The starting design is a 123-residue nanobody modelled against UPF0235 protein COY27_00665 from Candidatus Woesearchaeota.

Starting design: QVQLQESGGGLVQAGSSLRLACAATGSVSSLNRMGWYRQAPGKQRGMVAIITRLGSTNYADSVKGRFTISRDNAKNTVYLQMNSLKPEDTATYYCHALRISGNFYSDNDPDYWGQGTQVTVSS

Target: MDLNDYIKDGLIKVKVTPNASRTELKFMTKALKLYLQAVPEKGKANAAVIKFFKKEYGLKVEIKSGELSREKVLRVFE

Predicted starting complex, target first:
């Protein structure tokens, strides 16, 4: 599975599922699903998403839209 | 205590292929993400390819379709197959490994770098 195939015009669409047993990215046919283990502090989920892509894939992203939604659009810087 | 040793660099003509290898030794059982970075003189070190422990990948746009990263977890070795080499691929290539602990990736996760192997592509 290659993350690059899910980057369209510098954007990644991802559905985030909180309170998972472990943090894991799933490559679905038309979408990415990111399972996040419970984040102890409210408001930290977005930071966890950003850190995950940086650490796991070396990919710098920011939340372009969906900051308060499970369905997020991320802008890729590199 | 992890040591990364790159090999496979060299001088080749444009259009040629090279295969880099990076062998990890030491306390390797906890390594997670591995990858390749490169640095040309006067430029910042940049990501080339990343492979996770489970085999998913990420490539820089400039190498997508030409380079392939692969991993042999039994040998703790990561490979970079570089096809259709171009003069702009000329750089020192560094192996990188990251130990990721927990489910909230930390800024304090230890990382390790090799000393680099030179790839020079002449036109």
């Amino acid at each position: 599975m290659d993350l690059n195939d899910y980057i369209k015009d510098g954007l990644i669409k991802v559905k985030v599922t909180p309170n998972a047993s472990r943090t894991e990215l799933k490559f679905m046919t038309k979408a990415l699903k990111l399972y996040l283990q419970a984040v102890p502090e409210k408001g930290k989920a977005n930071a966890a998403v950003i850190k995950f892509f940086k650490k796991e894939y070396g990919l710098k992203v920011e939340i372009k839209s969906g900051e308060l939604s499970r369905e997020k659009v991320l802008r890729v810087f590199e | 205590q992890v040591q990364l040793q790159e090999s496979g660099g060299g001088l080749v003509q444009a259009g040629s292929s090279l295969r880099l290898a990076c062998a990890a030794t030491g306390s390797v059982s906890s390594l997670n993400r591995m990858g390749w970075y490169r640095q040309a003189p006067g430029k910042q070190r940049g990501m080339v390819a990343i492979i996770t422990r489970l085999g998913s990948t990420n490539y820089a746009d400039s190498v997508k379709g030409r380079f392939t990263i692969s991993r042999d977890n039994a040998k703790n070795t990561v490979y970079l197959q570089m096809n259709s080499l171009k003069p702009e691929d000329t750089a020192t290539y560094y192996c990188h490994a990251l130990r990721i602990s927990g489910n909230f990736y930390s800024d304090n996760d230890p990382d390790y770098w090799g000393q680099g192997t030179q790839v020079t592509v002449s036109s």

Structures and outcomes alike come from computational prediction, not measurement. Residues are numbered sequentially along each chain, not by an antibody scheme.

The binder's CDR2 gathers Ile50, Thr52, Ser56 and Asn58 around target Tyr57, while binder Thr57, Tyr59 and framework Lys64 hold the target's N-terminus. Arg33 of CDR1 meets the helix carrying target Lys55, and CDR3 spans that helix and the loop around target Val39. Each variant is compared with the parent sequence, the best design so far.

## Variant 1: S56F

Problem: Does S56F gain or lose affinity compared with the parent sequence?

Solution: It loses predicted affinity. Binder Ser56 rests against target Phe27 and Tyr57 and hydrogen-bonds to the latter. Phenylalanine adds bulk and lacks the hydroxyl, so the missing bond is a plausible cause, although the variant has no reliable pose to inspect.

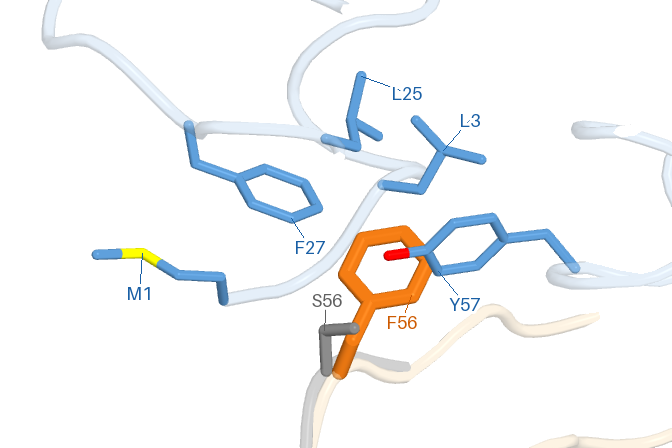
S56F overlaid on the parent pose, with the old side chain gray, the new one orange, and target residues including Phe27 and Tyr57 blue. Here and below, any dashes link polar atoms that lie close in one sampled model; the text counts only contacts that most of the models share.

## Variant 2: T52H

Problem: Does T52H make this a weaker binder?

Solution: Yes, it is predicted to be weaker. Binder Thr52 sits against target Glu56 and Tyr57. The variant cannot be placed with confidence, but a histidine ring may be too large for this spot.

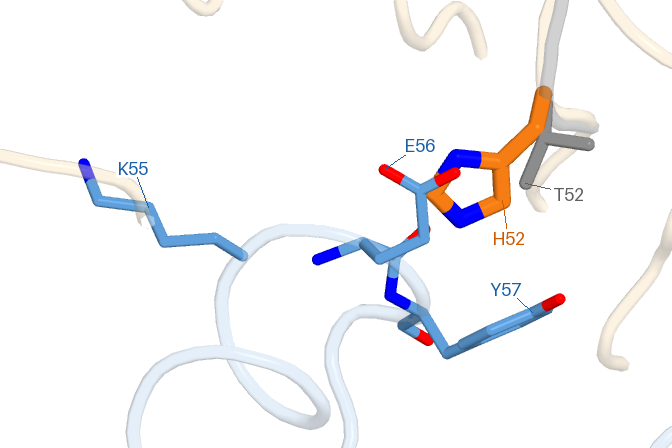
T52H overlaid on the parent pose beside target Glu56 and Tyr57.

## Variant 3: T52N and N58S

Problem: Is T52N with N58S better, worse or a tie?

Solution: Worse, by prediction. In the parent sequence both residues touch target Tyr57, and binder Asn58 hydrogen-bonds to its backbone and to target Asn4. Serine may fall short of these partners, and asparagine lacks threonine's methyl group. No dependable pose emerges, and neither mutation can be blamed alone.

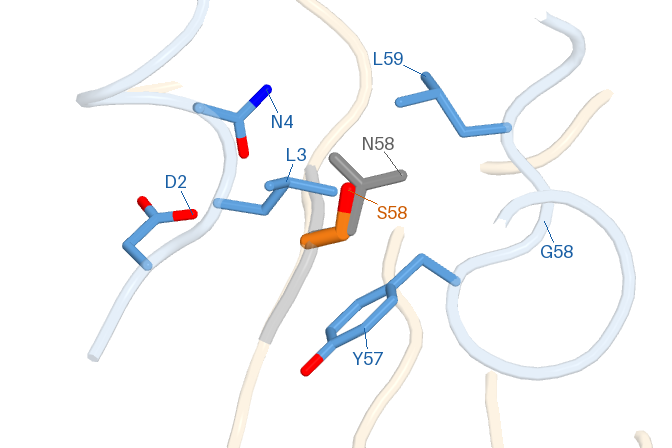
N58S overlaid on the parent pose near target Leu3, Asn4 and Tyr57.

## Variant 4: R33K and D109Q

Problem: Do R33K and D109Q improve binding, or are they a liability?

Solution: The pair is a predicted liability. Binder Arg33 hydrogen-bonds to the backbone of target Lys54 and Lys55, whereas CDR3 Asp109 only grazes that Lys55. Arginine has more to lose, but this variant, with its uncertain placement, cannot separate the two effects.

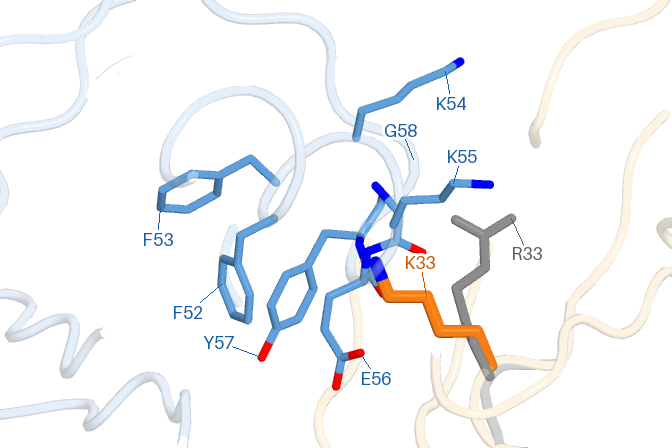
R33K from the double mutant, overlaid on the parent pose near target Lys54 and Lys55.

## Variant 5: R33K

Problem: Is binding preserved, improved or reduced following R33K alone?

Solution: Predicted binding is reduced, so this mutation does harm without D109Q. Lysine keeps the charge, suggesting that the target backbone at Lys54 and Lys55 needs arginine's broad array of hydrogen-bond donors. The lysine's own contacts are unresolved.

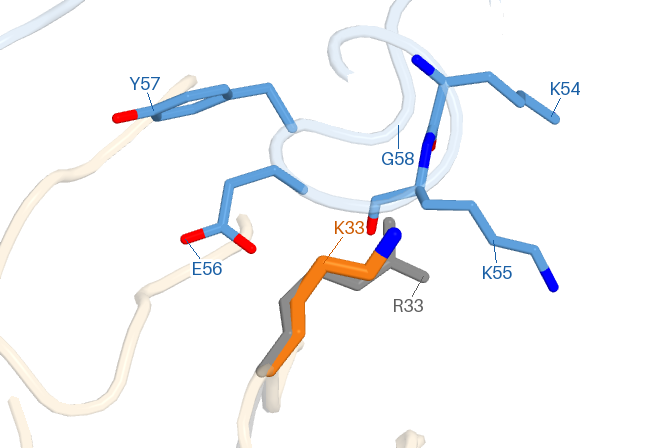
R33K overlaid on the parent pose beside target Lys54, Lys55 and Glu56.

## Variant 6: Y59P

Problem: Does Y59P gain or lose affinity?

Solution: It is computed to lose affinity. Binder Tyr59 lies against target Asp2, and its backbone hydrogen-bonds to target Asn4. Proline removes the aromatic ring and amide hydrogen and constrains the chain. Any of these could matter, and there is no trustworthy pose to decide.

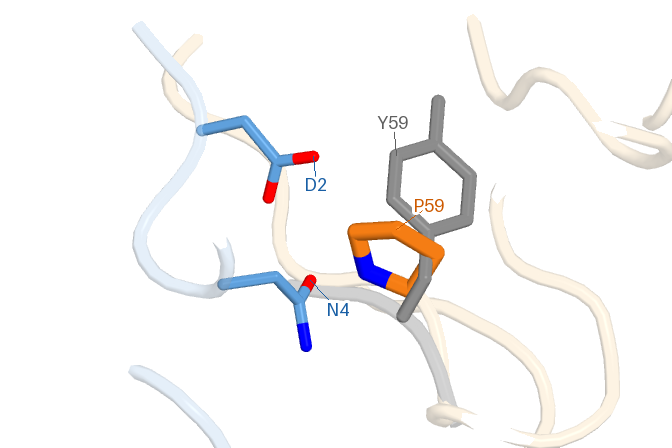
Y59P overlaid on the parent pose near target Asp2 and Asn4.

## Variant 7: S56A

Problem: Might S56A make the nanobody a weaker binder?

Solution: Yes, weaker in the prediction. Alanine removes only the hydroxyl that bonds to target Tyr57. Although the variant's placement is uncertain, a loss with so small a residue points to that bond rather than to crowding.

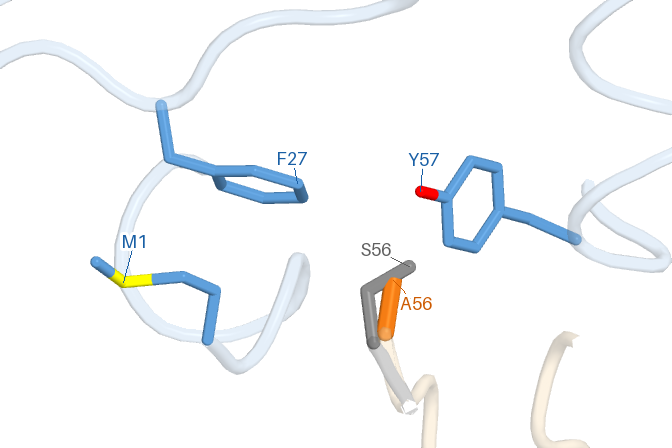
S56A overlaid on the parent pose beside target Phe27 and Tyr57.

## Variant 8: I50V and Y105K

Problem: Which tag fits I50V with Y105K: better, worse or tie?

Solution: Worse, as modelled. Binder Ile50 touches target Tyr57, while binder Tyr105 lies along target Lys51, Phe52 and Lys55 and hydrogen-bonds to Glu56. Valine may loosen the first contact, and lysine brings positive charge near two target lysines. The variant yields no convincing pose, and the effects remain entangled.

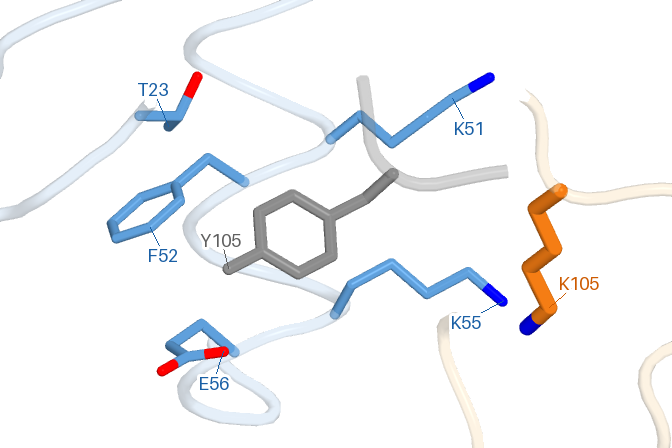
Y105K overlaid on the parent pose among target Lys51, Phe52, Lys55 and Glu56.

## Variant 9: D107Q

Problem: Does D107Q improve binding, or is it a liability?

Solution: It is a predicted liability. Asp107 in CDR3 forms a salt bridge with target Lys51. The new contacts are unknown, but neutral glutamine cannot supply that charge pairing, which probably explains the loss.

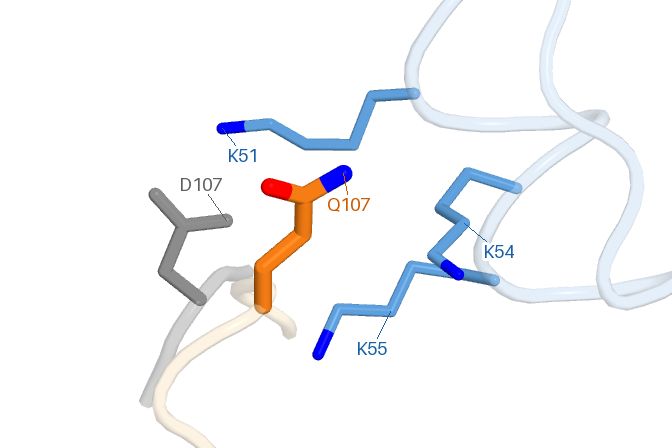
D107Q overlaid on the parent pose near target Lys51, Lys54 and Lys55.

## Variant 10: S56I

Problem: Is binding preserved, improved or reduced following S56I?

Solution: Modelled binding is reduced, and no clear pose emerges. Aromatic, small and branched replacements all fare worse than binder Ser56. Their shared defect appears to be the lack of a hydroxyl for target Tyr57.

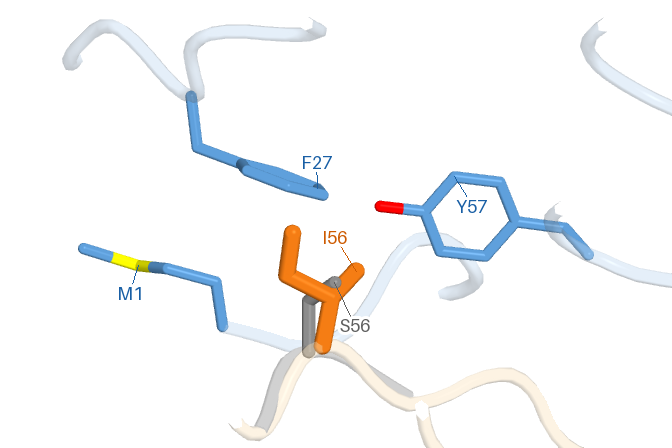
S56I overlaid on the parent pose near target Met1, Phe27 and Tyr57.

## Variant 11: F104W

Problem: Does F104W gain or lose affinity?

Solution: It gains predicted affinity and becomes the parent sequence. Phe104 in CDR3 rests on target Val39 and Pro40. Tryptophan instead contacts target Thr23, Phe52, Lys55 and Glu56, hydrogen-bonding to Thr23 and, through its backbone, to Lys55. A larger ring that can donate a hydrogen bond seems to outweigh binder Tyr105 no longer packing against target Lys51.

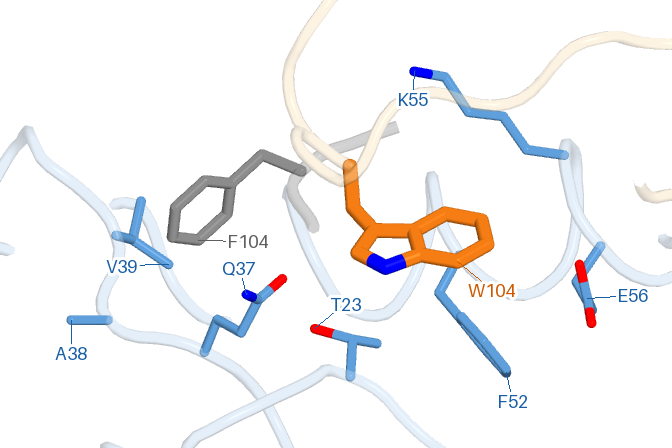
F104W with target Thr23, Val39, Phe52, Lys55 and Glu56.

## Variant 12: G102L

Problem: Does G102L weaken the binder?

Solution: Yes, it is predicted to be far weaker. Gly102 in CDR3 merely brushes target Gln37, and the variant cannot be placed reliably, so contacts do not explain the drop. The loop may need a backbone shape that glycine readily allows.

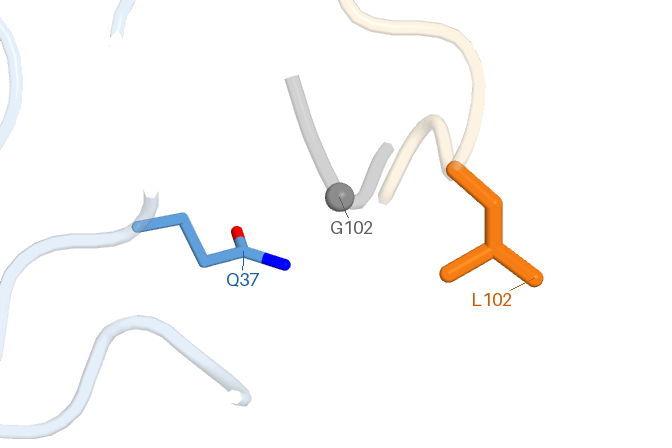
G102L overlaid on the parent pose beside target Gln37.

## Variant 13: V28I and I100H

Problem: Is V28I with I100H better, worse or a tie?

Solution: Better, by prediction, and both mutations carry forward. CDR1 position 28 has no consistent target contact either way, and in CDR3 His100 gives up the contact of Ile100 with target Lys55. Elsewhere, binder Thr57 and Asp61 gain hydrogen bonds to target Asp2 and Asn4 respectively, while binder Asn58 trades its bond to target Asn4 for packing against Leu3. The benefit may be indirect and cannot be assigned to either mutation.

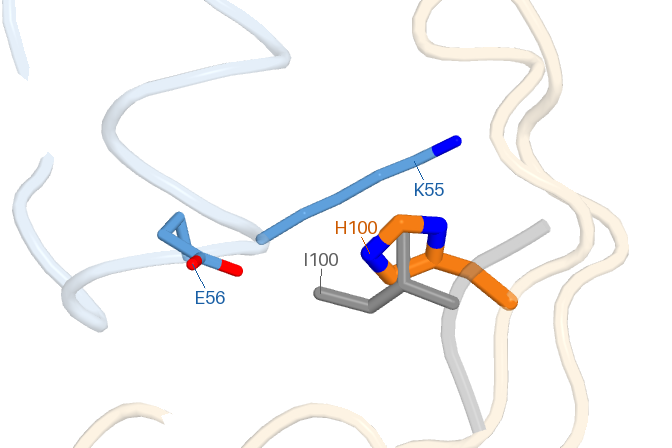
I100H beside target Lys55 and Glu56.

## Variant 14: N103D

Problem: Does N103D improve binding, or is it a liability?

Solution: It is a computed liability. In the parent sequence, the backbone of CDR3 Asn103 hydrogen-bonds to target Lys55, which aspartate hardly reaches. Binder Thr57 and Asp61 also lose their new bonds, though Asn58 regains its bond to target Asn4. The added charge may shift the loop instead of pairing with the lysine.

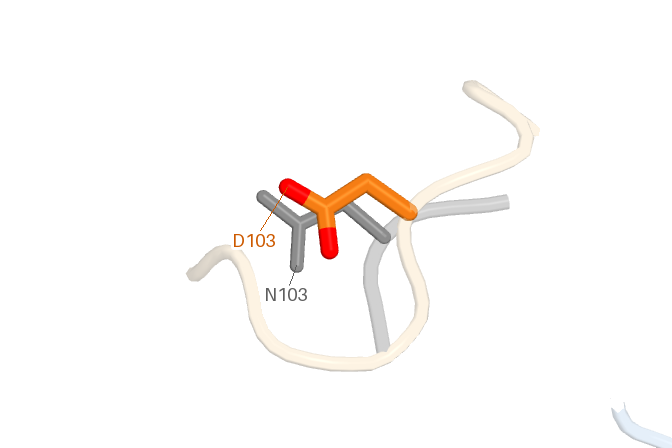
N103D, with no target residue near enough to be drawn.

## Variant 15: N58L

Problem: Is binding preserved, improved or reduced following N58L?

Solution: Predicted binding is improved, and N58L joins the parent sequence. Leucine gives up a hydrogen bond to the backbone of target Tyr57 but nestles among target Leu3, Asn4, Tyr57 and Leu59, a largely nonpolar patch that probably suits it better. Binder Asn32 gains a hydrogen bond to target Glu56, and binder Arg33 now touches target Tyr57. The bonds from binder Thr57 and Asp61 to target Asp2 and Asn4 disappear, so they seem dispensable.

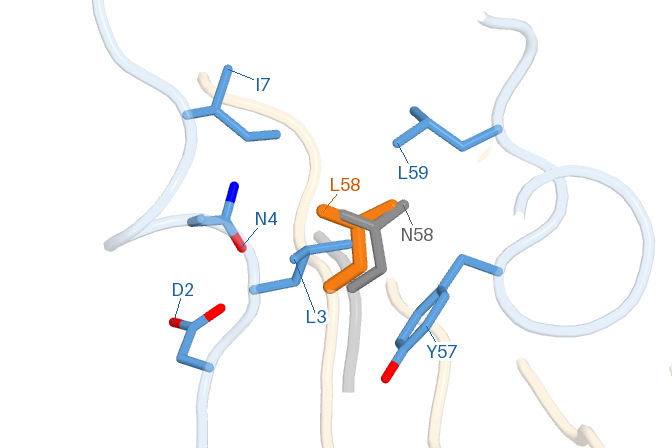
N58L among target Leu3, Asn4, Tyr57 and Leu59.

## Variant 16: T52R

Problem: Does T52R gain or lose affinity?

Solution: It loses a great deal of predicted affinity. Binder Thr52 still sits against target Glu56 and Tyr57. Arginine could in principle pair with the glutamate, yet no credible pose results. As with histidine, the site seems to prefer a compact residue.

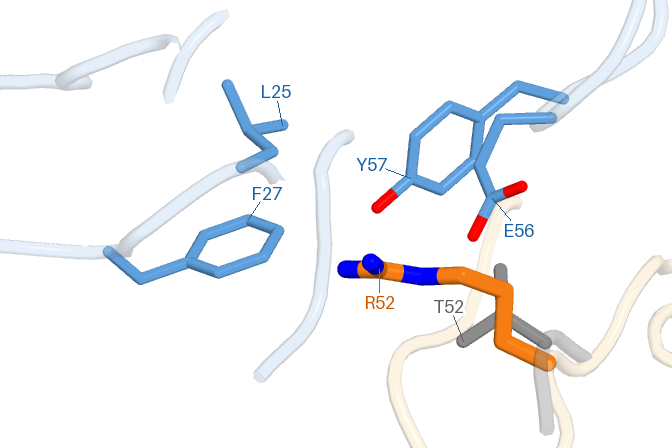
T52R overlaid on the parent pose near target Phe27, Glu56 and Tyr57.

## Variant 17: Y105D

Problem: Does Y105D make this a weaker binder?

Solution: Not weaker, just about equivalent in the prediction, so the parent sequence stays. Binder Tyr105 by now lies against target Val39, Pro40 and Ala48 and hydrogen-bonds to the backbone of Ala38. Aspartate keeps only the bond from its own backbone to target Lys51. Either the ring adds little, or negative charge near that lysine compensates.

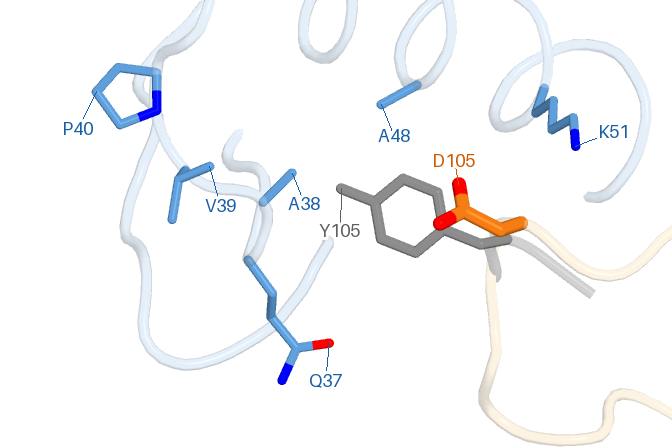
Y105D with target Ala38, Val39, Pro40, Ala48 and Lys51.

## Variant 18: P110E

Problem: Which tag fits P110E: better, worse or tie?

Solution: A predicted tie, leaving the parent sequence unchanged. Neither proline nor glutamate makes lasting contact with the target from this CDR3 position, which may explain the tolerance.

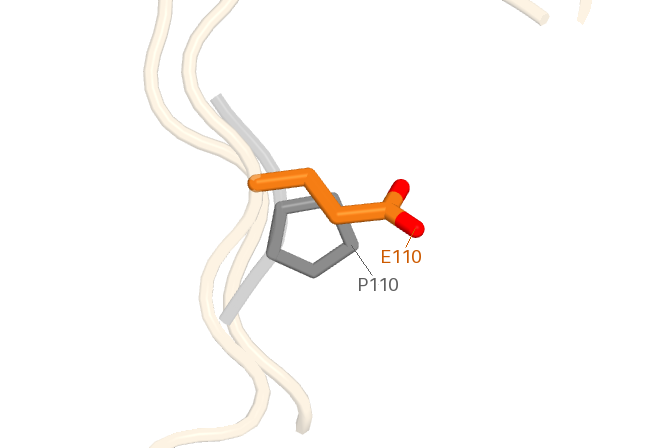
P110E, with no target residue near enough to be drawn.

## What the predictions favor

The best design carries V28I, N58L, I100H and F104W. It is predicted to bind far better than the starting design, with moderate confidence in the modelled interface.

Final design: QVQLQESGGGLVQAGSSLRLACAATGSISSLNRMGWYRQAPGKQRGMVAIITRLGSTLYADSVKGRFTISRDNAKNTVYLQMNSLKPEDTATYYCHALRHSGNWYSDNDPDYWGQGTQVTVSS

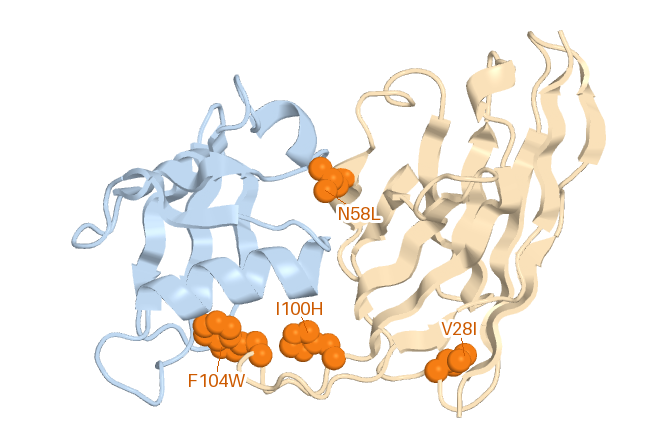
The final complex, with the target pale blue, the binder pale orange and the mutated side chains as orange spheres.

Around target Tyr57 and the N-terminus, the predictions favor a binder with compact threonine at 52, serine's hydroxyl at 56 and nonpolar leucine at 58. Binder Thr57 and Tyr59 add backbone hydrogen bonds, and binder Lys64 pairs with target Asp2 and Asp5.

Along the target helix bearing Lys51 and Lys55, they favor arginine at binder position 33, neutral asparagine at 103 and a negative charge at 107. Tryptophan is preferred at 104, though in the final model it retains only its contacts with target Thr23. Positions 105 and 110 each tolerate an acidic residue.

The predictions disfavor bulk at binder position 52, nonpolar residues at 56, lysine at 33, proline at 59, aspartate at 103 and leucine in place of Gly102.